A minibinder against a phage antirepressor KilAC domain

The surface covered by this binder consisted of two helices, a short strand and an arginine-bearing loop, with hydrophobic side chains at its centre. It belonged to a phage antirepressor KilAC domain-containing protein from Paraburkholderia. The 88-residue minibinder lay across it using its third and fourth helices. Every structure and binding outcome described here was computed rather than measured.

Target sequence: MRRSALFEWLQEAGWLHRVEGGGWRATRKAVDAEWAVQRGPVESSWPQITLAGVQEISRRFNVDDPDT

Starting binder: MKKEEFEKLIKEIEEELKKFGSESGRKLRDAFKEFAEAAERDPSGEISLDPLEDFLEELLKVKNEDGDAKRIAKILKLFVRLLKRFYS

Structure prediction before any mutation:
């Protein structure tokens, strides 16, 4: 799948979950934190990462490696 | 417009990306180039999310394969600064 590394990271972080048919949805946790949004009409929606989400990914990378 | 700061950040990211010599590093550099070109074409500041997510995908592939965690973290921090300039 295209973007498999990104989506697996997001799933392990609790930001996405899989749905029937092999698609992805943003979790309530990620939507409430504004790290992801679910876009489009209900029957064909898709998750999209936000700027705040990218910033949080960066923060987590730097916590795991506190030295720059 | 602070085009100077935007271009400086692009150049800094490109310099860090040059230090990956693998095939996944090449794909990461190409993905960043596509993002930068899309950003430069849109003076209103709106960016397609496809190049952004493609860049993150390739960054994570390099992280998983080559593992220079400090360089990856630095690149992502610079990328966030770049995005903030674009969306501010």
């Amino acid at each position: 799948m295209r973007r498999s590394a990104l989506f697996e990271w997001l799933q392990e972080a609790g930001w996405l979950h899989r749905v029937e048919g092999g698609g992805w949805r943003a979790t309530r946790k990620a939507v409430d934190a504004e790290w992801a949004v679910q876009r489009g009409p209900v029957e064909s929606s898709w998750p999209q990462i936000t700027l705040a989400g990218v910033q949080e990914i960066s923060r987590r990378f730097n916590v795991d490696d506190p030295d720059t | 417009m602070k085009k100077e700061e935007f271009e400086k950040l692009i150049k800094e990211i490109e310099e860090e990306l040059k230090k990956f010599g693998s095939e996944s590093g090449r794909k990461l550099r190409d993905a960043f180039k596509e993002f930068a070109e899309a950003a430069e074409r849109d003076p209103s500041g709106e960016i397609s999310l496809d190049p952004l997510e493609d860049f993150l995908e390739e960054l994570l592939k390099v992280k998983n394969e080559d593992g220079d965690a400090k360089r990856i973290a630095k690149i992502l921090k610079l990328f966030v600064r770049l995005l903030k300039r674009f969306y501010s």

Binder helix 3 ran past target Ile49, Arg3 and Leu6, while helix 4 followed the target helix carrying Leu51, Val54 and Phe61. Each step edited the parent sequence, meaning the best design so far. Residues belong to the binder unless marked as the target's.

The first step combined Glu57→Asp and Lys61→Glu in helix 3. Glu57 hydrogen-bonded to the backbone of target Ser4, Ala5 and Leu6, while Lys61 grazed target Ala5. Introduced into the parent sequence, the edits produced no net change in predicted binding and were not kept. Asp57 retained those bonds, suggesting that a shorter carboxylate could also cap the start of this target helix.

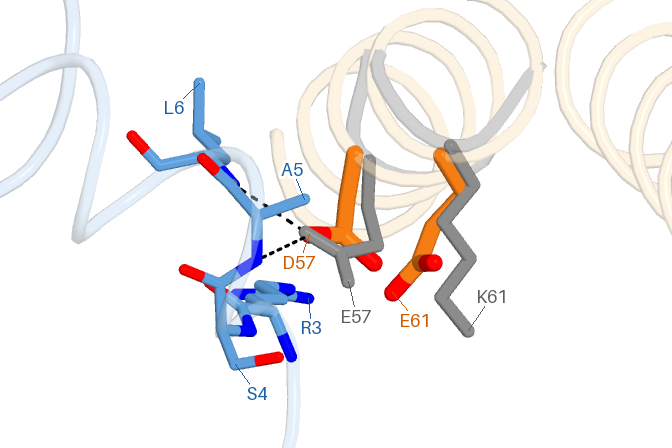
Glu57→Asp and Lys61→Glu near target Arg3 to Leu6, with old side chains gray, new ones orange and target residues blue. The close-ups each come from a single predicted structure, whose polar contacts are dashed; some don't hold up in repeat predictions, and the text doesn't count them.

The second step paired Glu57→Asp with Asn64→Ala, at a helix 3 residue that brushed target Ala5. The variant was predicted to bind about as well as the parent sequence, which stayed in place. Asp57 still bonded to the backbone of target Ala5 and Leu6. Ala64 made no lasting contact, so the asparagine had probably contributed little.

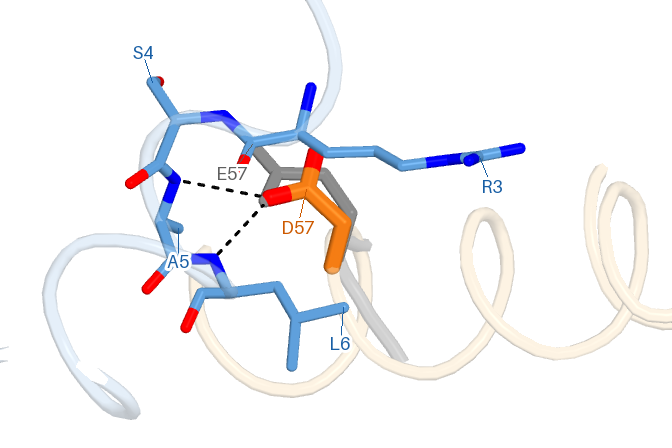
Glu57→Asp beside target Arg3, Ser4, Ala5 and Leu6.

Lys70→Gln and Lys77→Leu came next, in helix 4. Lys70 lightly touched target Asp65 and Asp67, and Lys77 target Ser58 and Asn62. Once the edits were made, the modelled interaction was severely undermined, and the binder could not be placed reliably. Such faint contacts hardly explained this, although losing positive charge near the target's acidic tail may have mattered.

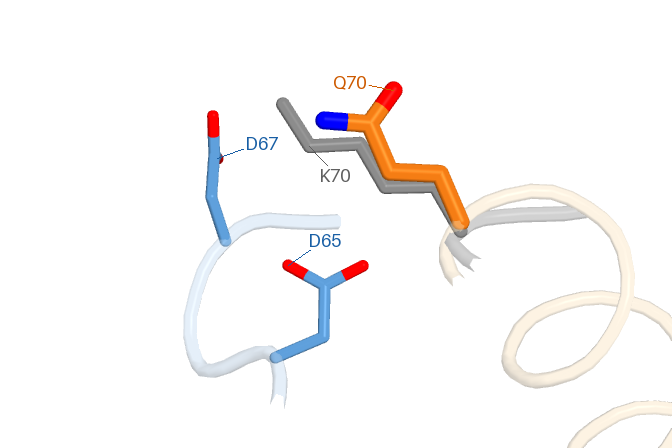
Lys70→Gln, overlaid on the parent pose, near target Asp65 and Asp67.

The fourth step made Asp54→Gln and Ile72→Leu. Asp54 formed salt bridges with target Arg2 and Arg3, and Ile72 rested against target Phe61. With these edits, expected affinity fell sharply, and no dependable binding arrangement emerged. Either glutamine's extra length or leucine's different branching could have been responsible.

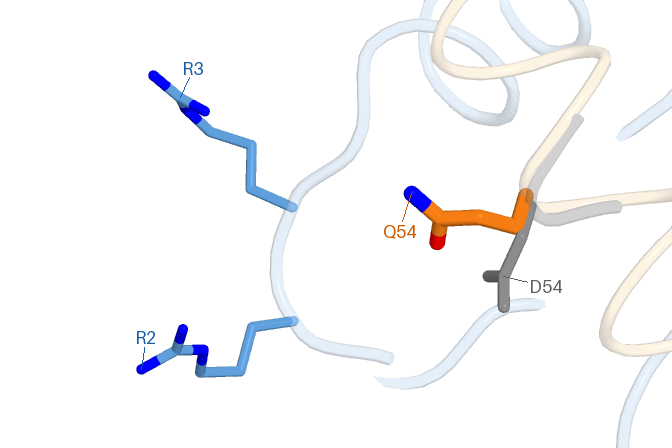
Asp54→Gln beside target Arg2 and Arg3.

Glu53→Ser and Leu56→Trp followed in helix 3. Glu53 formed a salt bridge with target Arg3 and hydrogen-bonded to the backbone of target Ile49, while Leu56 lay against target Leu6. Once edited, the design became a far weaker binder in the prediction, without a settled position. Serine may have been too short to reach the strand, or tryptophan too large to fit.

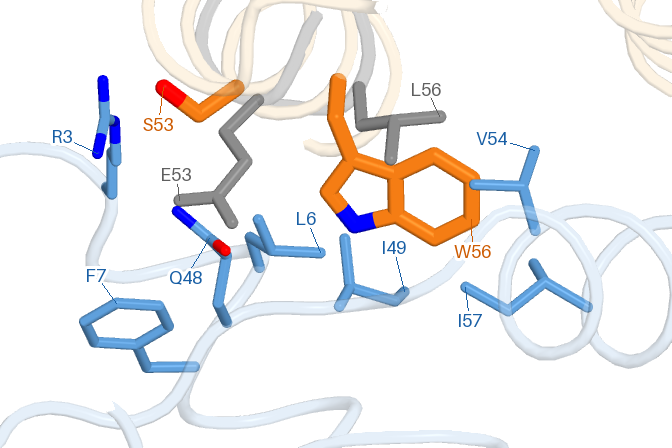
Glu53→Ser and Leu56→Trp, overlaid on the parent pose, near target Arg3, Leu6, Ile49 and Val54.

The sixth step introduced Leu52→Ile and Asp54→Asn. Leu52 skimmed target Ile49 and Val54, and Asp54 paired with target Arg2 and Arg3. Predicted binding improved, and both edits entered the parent sequence. Ile52 lightly touched target Leu51 and Val54, while Asn54 replaced the salt bridges with a hydrogen bond to target Arg3. A charge at position 54 thus appeared unnecessary, but the contacts did not explain the gain.

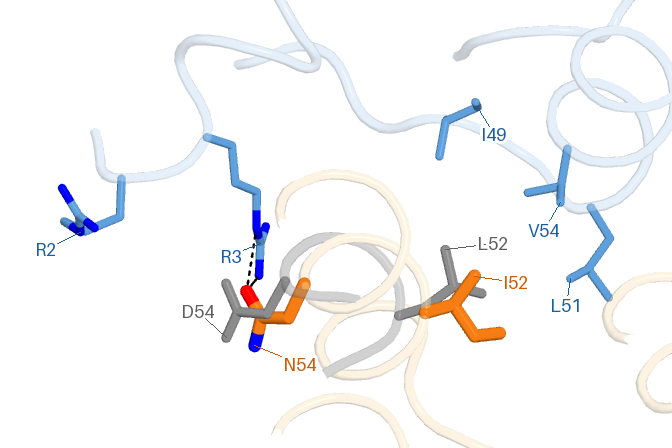
Asp54→Asn and Leu52→Ile with target Arg2, Arg3, Ile49, Leu51 and Val54.

Next were Glu57→Leu, at the helix-capping residue, and Val80→Asn, where helix 4 met target Val54 and Gln55. In the new parent sequence, these produced a large loss in computed binding and left no trustworthy placement. Leucine's side chain cannot accept hydrogen bonds, and asparagine is a poor partner for valine, so either mismatch could have contributed.

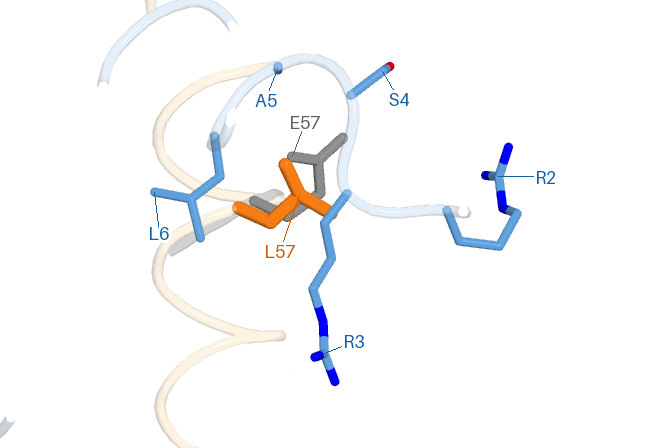
Glu57→Leu, overlaid on the parent pose, near target Arg2 to Leu6.

The eighth step made Glu53→Met and Leu60→Met. Glu53 linked target Arg3 and Ile49, while Leu60 nestled among target Ala5, Leu6, Trp9 and Phe61. The variant was a worse predicted binder than the parent sequence. Met60 kept the same neighbours. Met53 touched target Phe7 and Ile49 but lacked the backbone hydrogen bond, a plausible cause of the loss. Several binder contacts with target Arg3 also disappeared.

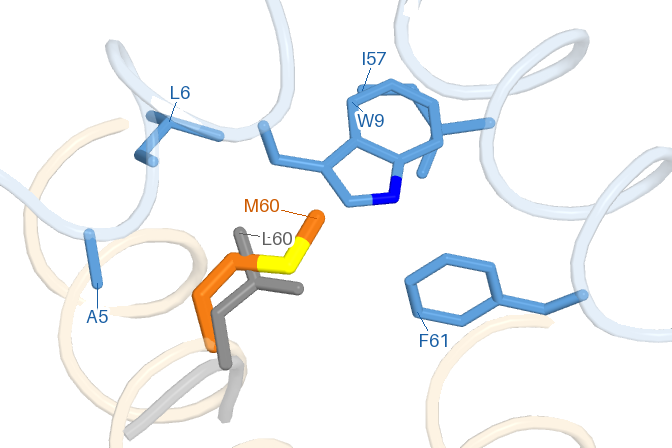
Leu60→Met among target Ala5, Leu6, Trp9, Ile57 and Phe61.

Ile72→Trp and Lys77→Gln then altered helix 4. Ile72 contacted target Phe61, and Lys77 by now formed a salt bridge with target Asp65. Once both were made, the predicted interaction was greatly weakened. Trp72 still met target Phe61, but Gln77 only grazed target Val63 and Asp64. Ala73 also lost target Phe61, and Leu60 lost target Trp9. Added bulk may have shifted the helices, and the missing charge may have compounded this.

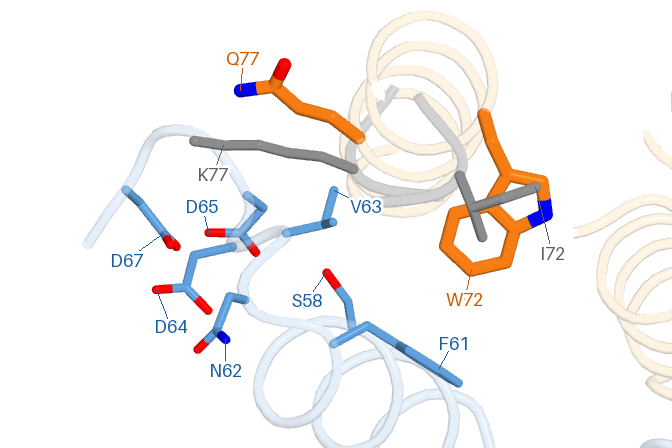
Lys77→Gln and Ile72→Trp near target Phe61, Val63, Asp64 and Asp65.

The tenth step combined Glu57→Ser, at the cap on the target's first helix, with Leu83→Tyr, which replaced a contact with target Val54. Expected affinity dropped steeply, and the binder's position became uncertain. Serine probably lacked the reach and charge for capping, though tyrosine might also have fitted poorly.

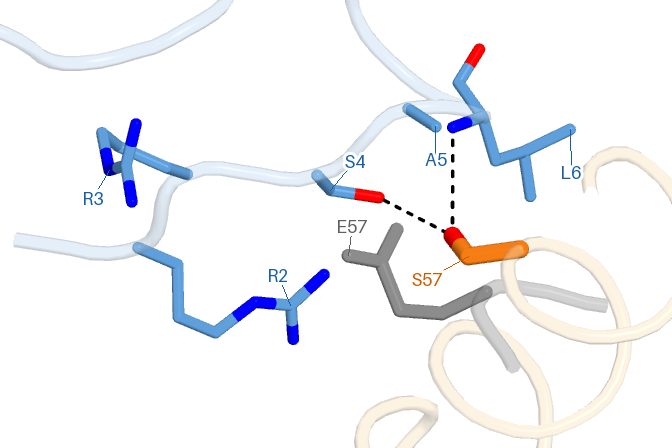
Glu57→Ser beside target Arg2 to Leu6.

Leu56→Ala and Ala73→Arg followed. Leu56 touched target Leu6 and Val54, while Ala73 sat against target Phe61 and hydrogen-bonded through its backbone to target Asn62. With these introduced, the design became a much weaker predicted binder, and no convincing complex formed. Alanine may have left a hydrophobic gap, while arginine may have crowded a close approach.

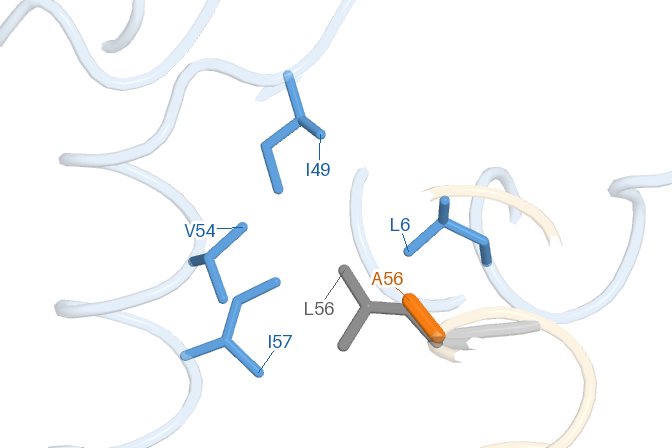
Leu56→Ala, overlaid on the parent pose, among target Leu6, Ile49, Val54 and Ile57.

The twelfth step made Leu49→Tyr and Leu56→Trp. Leu49 lay against target Gln48 and Leu51, and Leu56 against target Leu6 and Val54. Modelled binding deteriorated badly, with no reliable docking. Both variants carrying Trp56 had now fared poorly, consistent with limited room there, although neither isolated that edit.

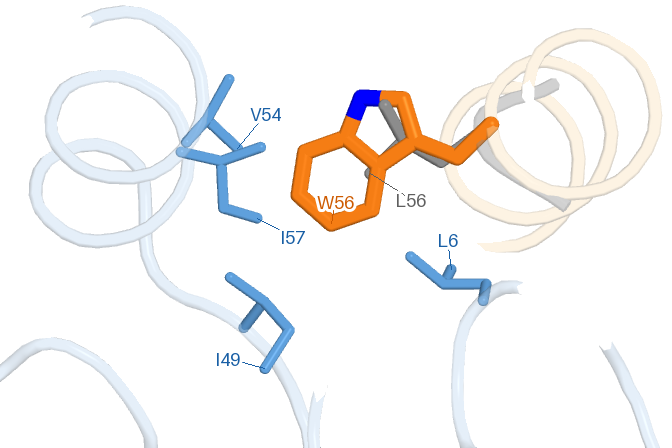
Leu56→Trp among target Leu6, Ile49, Val54 and Ile57.

Lys63→Leu and Ala73→Leu changed two residues that bordered target Phe61. Placed in the parent sequence, they produced a large predicted loss, and the complex could not be modelled with confidence. As with arginine earlier, position 73 may have lacked space for a larger side chain, but an effect of losing Lys63 could not be excluded.

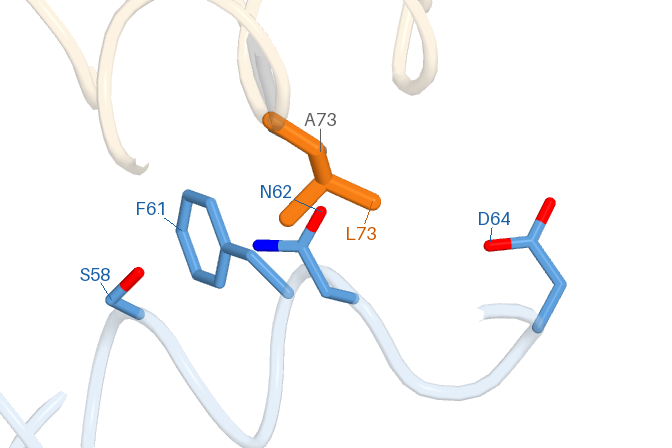
Ala73→Leu, overlaid on the parent pose, near target Ser58, Phe61, Asn62 and Asp64.

The fourteenth step paired Leu60→Met with Lys84→Arg. Leu60 occupied the patch formed by target Ala5, Leu6, Trp9 and Phe61, and Lys84 leaned on target Gln55. The variant was a better predicted binder and became the parent sequence. Met60 touched the same patch, while Arg84 only brushed target Gln55. Elsewhere, Glu57 took over a contact with target Leu6 from Glu53, and Lys77 reached target Asn62. Flexible methionine may have settled better against the aromatic rings, but neither edit could be credited alone.

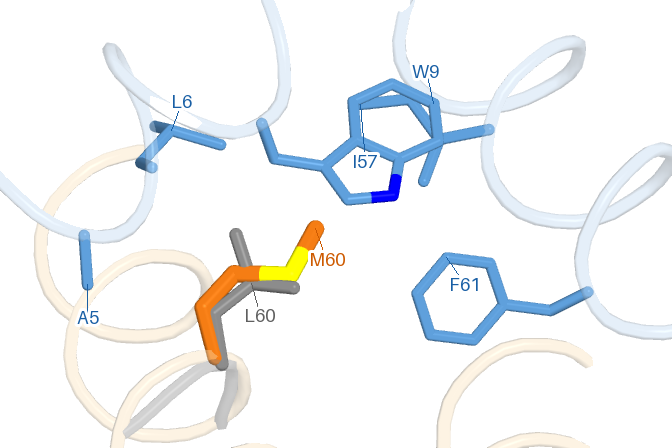
Leu60→Met surrounded by target Ala5, Leu6, Trp9, Ile57 and Phe61.

Asp50→Glu and Glu53→Met then changed both residues that formed salt bridges with target Arg3. Once they were made, the computed interaction was strongly undermined. Glu50 had no stable contact, Met53 lay against target Leu6, Phe7 and Ile49, and Asn54 and Glu57 let go of target Arg3. Hydrophobic contact again seemed a poor substitute for Glu53's hydrogen bond to the strand.

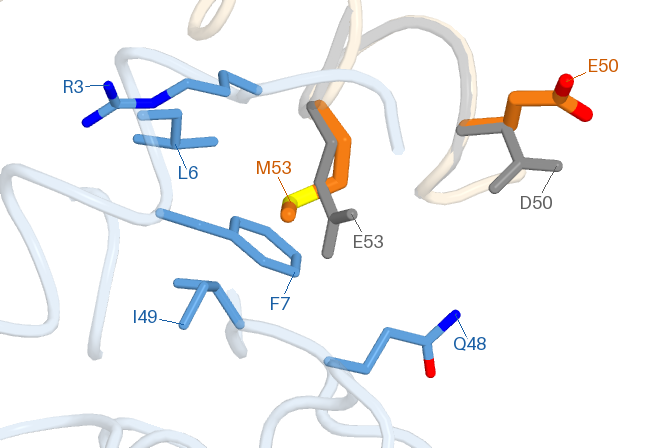
Glu53→Met and Asp50→Glu near target Arg3, Leu6, Phe7, Gln48 and Ile49.

The sixteenth step made Leu76→Ser and Leu83→Phe in helix 4. Leu76 pressed against target Ile57, Ser58 and Phe61, and Leu83 against target Val54. With this pair, expected affinity decreased. Ser76 hydrogen-bonded to target Ser58 but lost both hydrophobic partners, while Phe83 touched target Leu51 and Val54. The new contacts probably did not repay the loss of buried leucine surface.

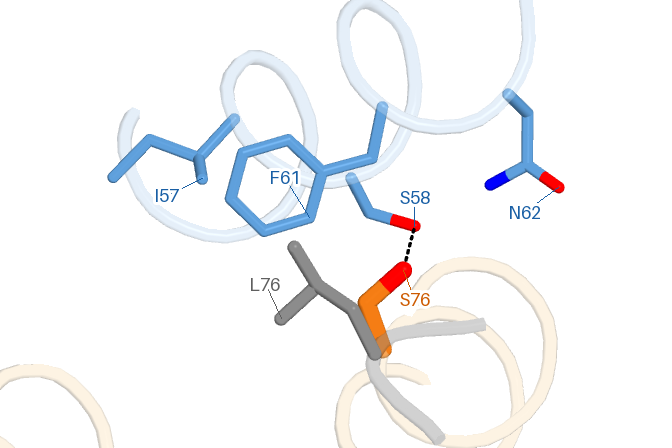
Leu76→Ser beside target Ile57, Ser58, Phe61 and Asn62.

Asp50→Glu and Glu57→Asp altered the lengths of two acids, one paired with target Arg3 and the other capping the target helix. The design became neither tighter nor weaker in the prediction, and the parent sequence stood. Glu50 formed salt bridges with target Arg2 and Arg3, and Asp57 kept the backbone bonds, so retaining the carboxylates apparently sufficed.

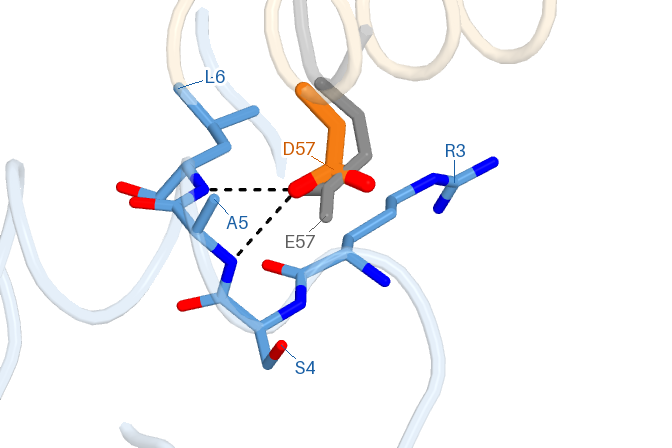
Glu57→Asp facing target Arg3, Ser4, Ala5 and Leu6.

The eighteenth step combined Asp50→Glu with Glu53→Asn. Both old residues paired with target Arg3, and Glu53 also bonded to the backbone of target Ile49. Predicted binding remained comparable, and the edits were not carried forward. Glu50 merely grazed target Gln48 and both salt bridges vanished, yet Asn53 kept the backbone bond. Set against the methionine variants, this suggested that the bond mattered more than the charge.

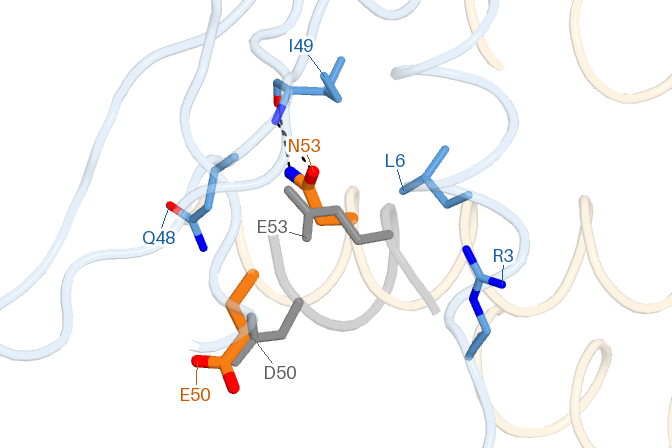
Glu53→Asn and Asp50→Glu near target Arg3, Leu6, Gln48 and Ile49.

Ser24→Ala and Phe35→Asn changed helix 2, where neither residue had a persistent contact with the target. Introduced into the parent sequence, they produced a large loss in predicted binding and no credible bound arrangement. Interface contacts offered no explanation, but replacing phenylalanine with a polar residue may have destabilized the binder's own core.

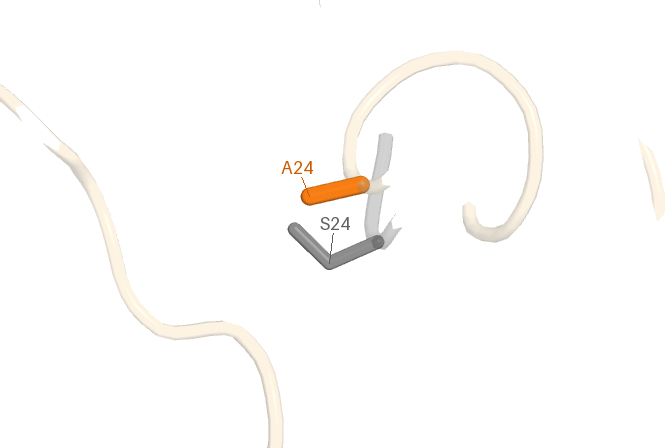
Ser24→Ala, overlaid on the parent pose, with no target residue close enough to draw.

The best design came from the fourteenth step and carried Leu52→Ile, Asp54→Asn, Leu60→Met and Lys84→Arg. It was predicted to bind far better than the starting design, with a confidently modelled interface.

Final binder: MKKEEFEKLIKEIEEELKKFGSESGRKLRDAFKEFAEAAERDPSGEISLDPIENFLEELMKVKNEDGDAKRIAKILKLFVRLLRRFYS

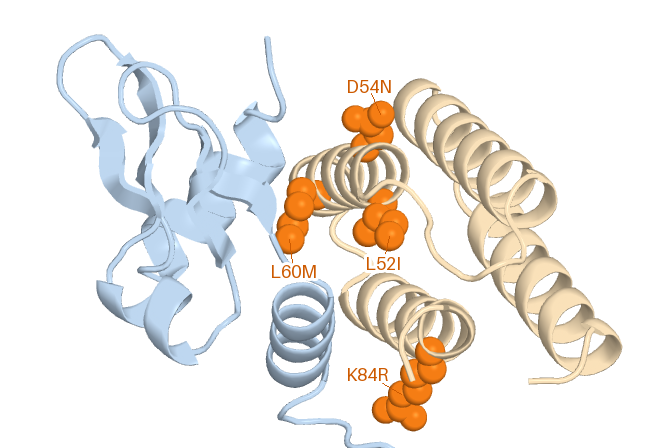
The final complex, with the target pale blue, the binder pale orange and side chains that differ from the start as orange spheres.

The predictions favored two polar anchors on the target's backbone. One was glutamate or aspartate at binder position 57, capping target Ser4 to Leu6. The other was a hydrogen-bonding residue at 53, glutamate or asparagine, facing target Ile49. Salt bridges to target Arg3 seemed more negotiable, and the best design had asparagine at 54.

Alongside these anchors, the predictions favored medium-sized hydrophobic side chains: Leu56, methionine or leucine at 60, Ile72, Leu76, Val80 and Leu83, together covering target Leu6, Trp9, Val54 and Phe61. They also favored a small residue at 73 and lysine at 77, near the target's acidic tail. Because edits came in pairs, the things to avoid remained inferences: nonpolar residues or serine at the anchors, tryptophan at 56 or 72, alanine at 56, bulk at 73, and polar replacements at 76, 80 or in the binder's core.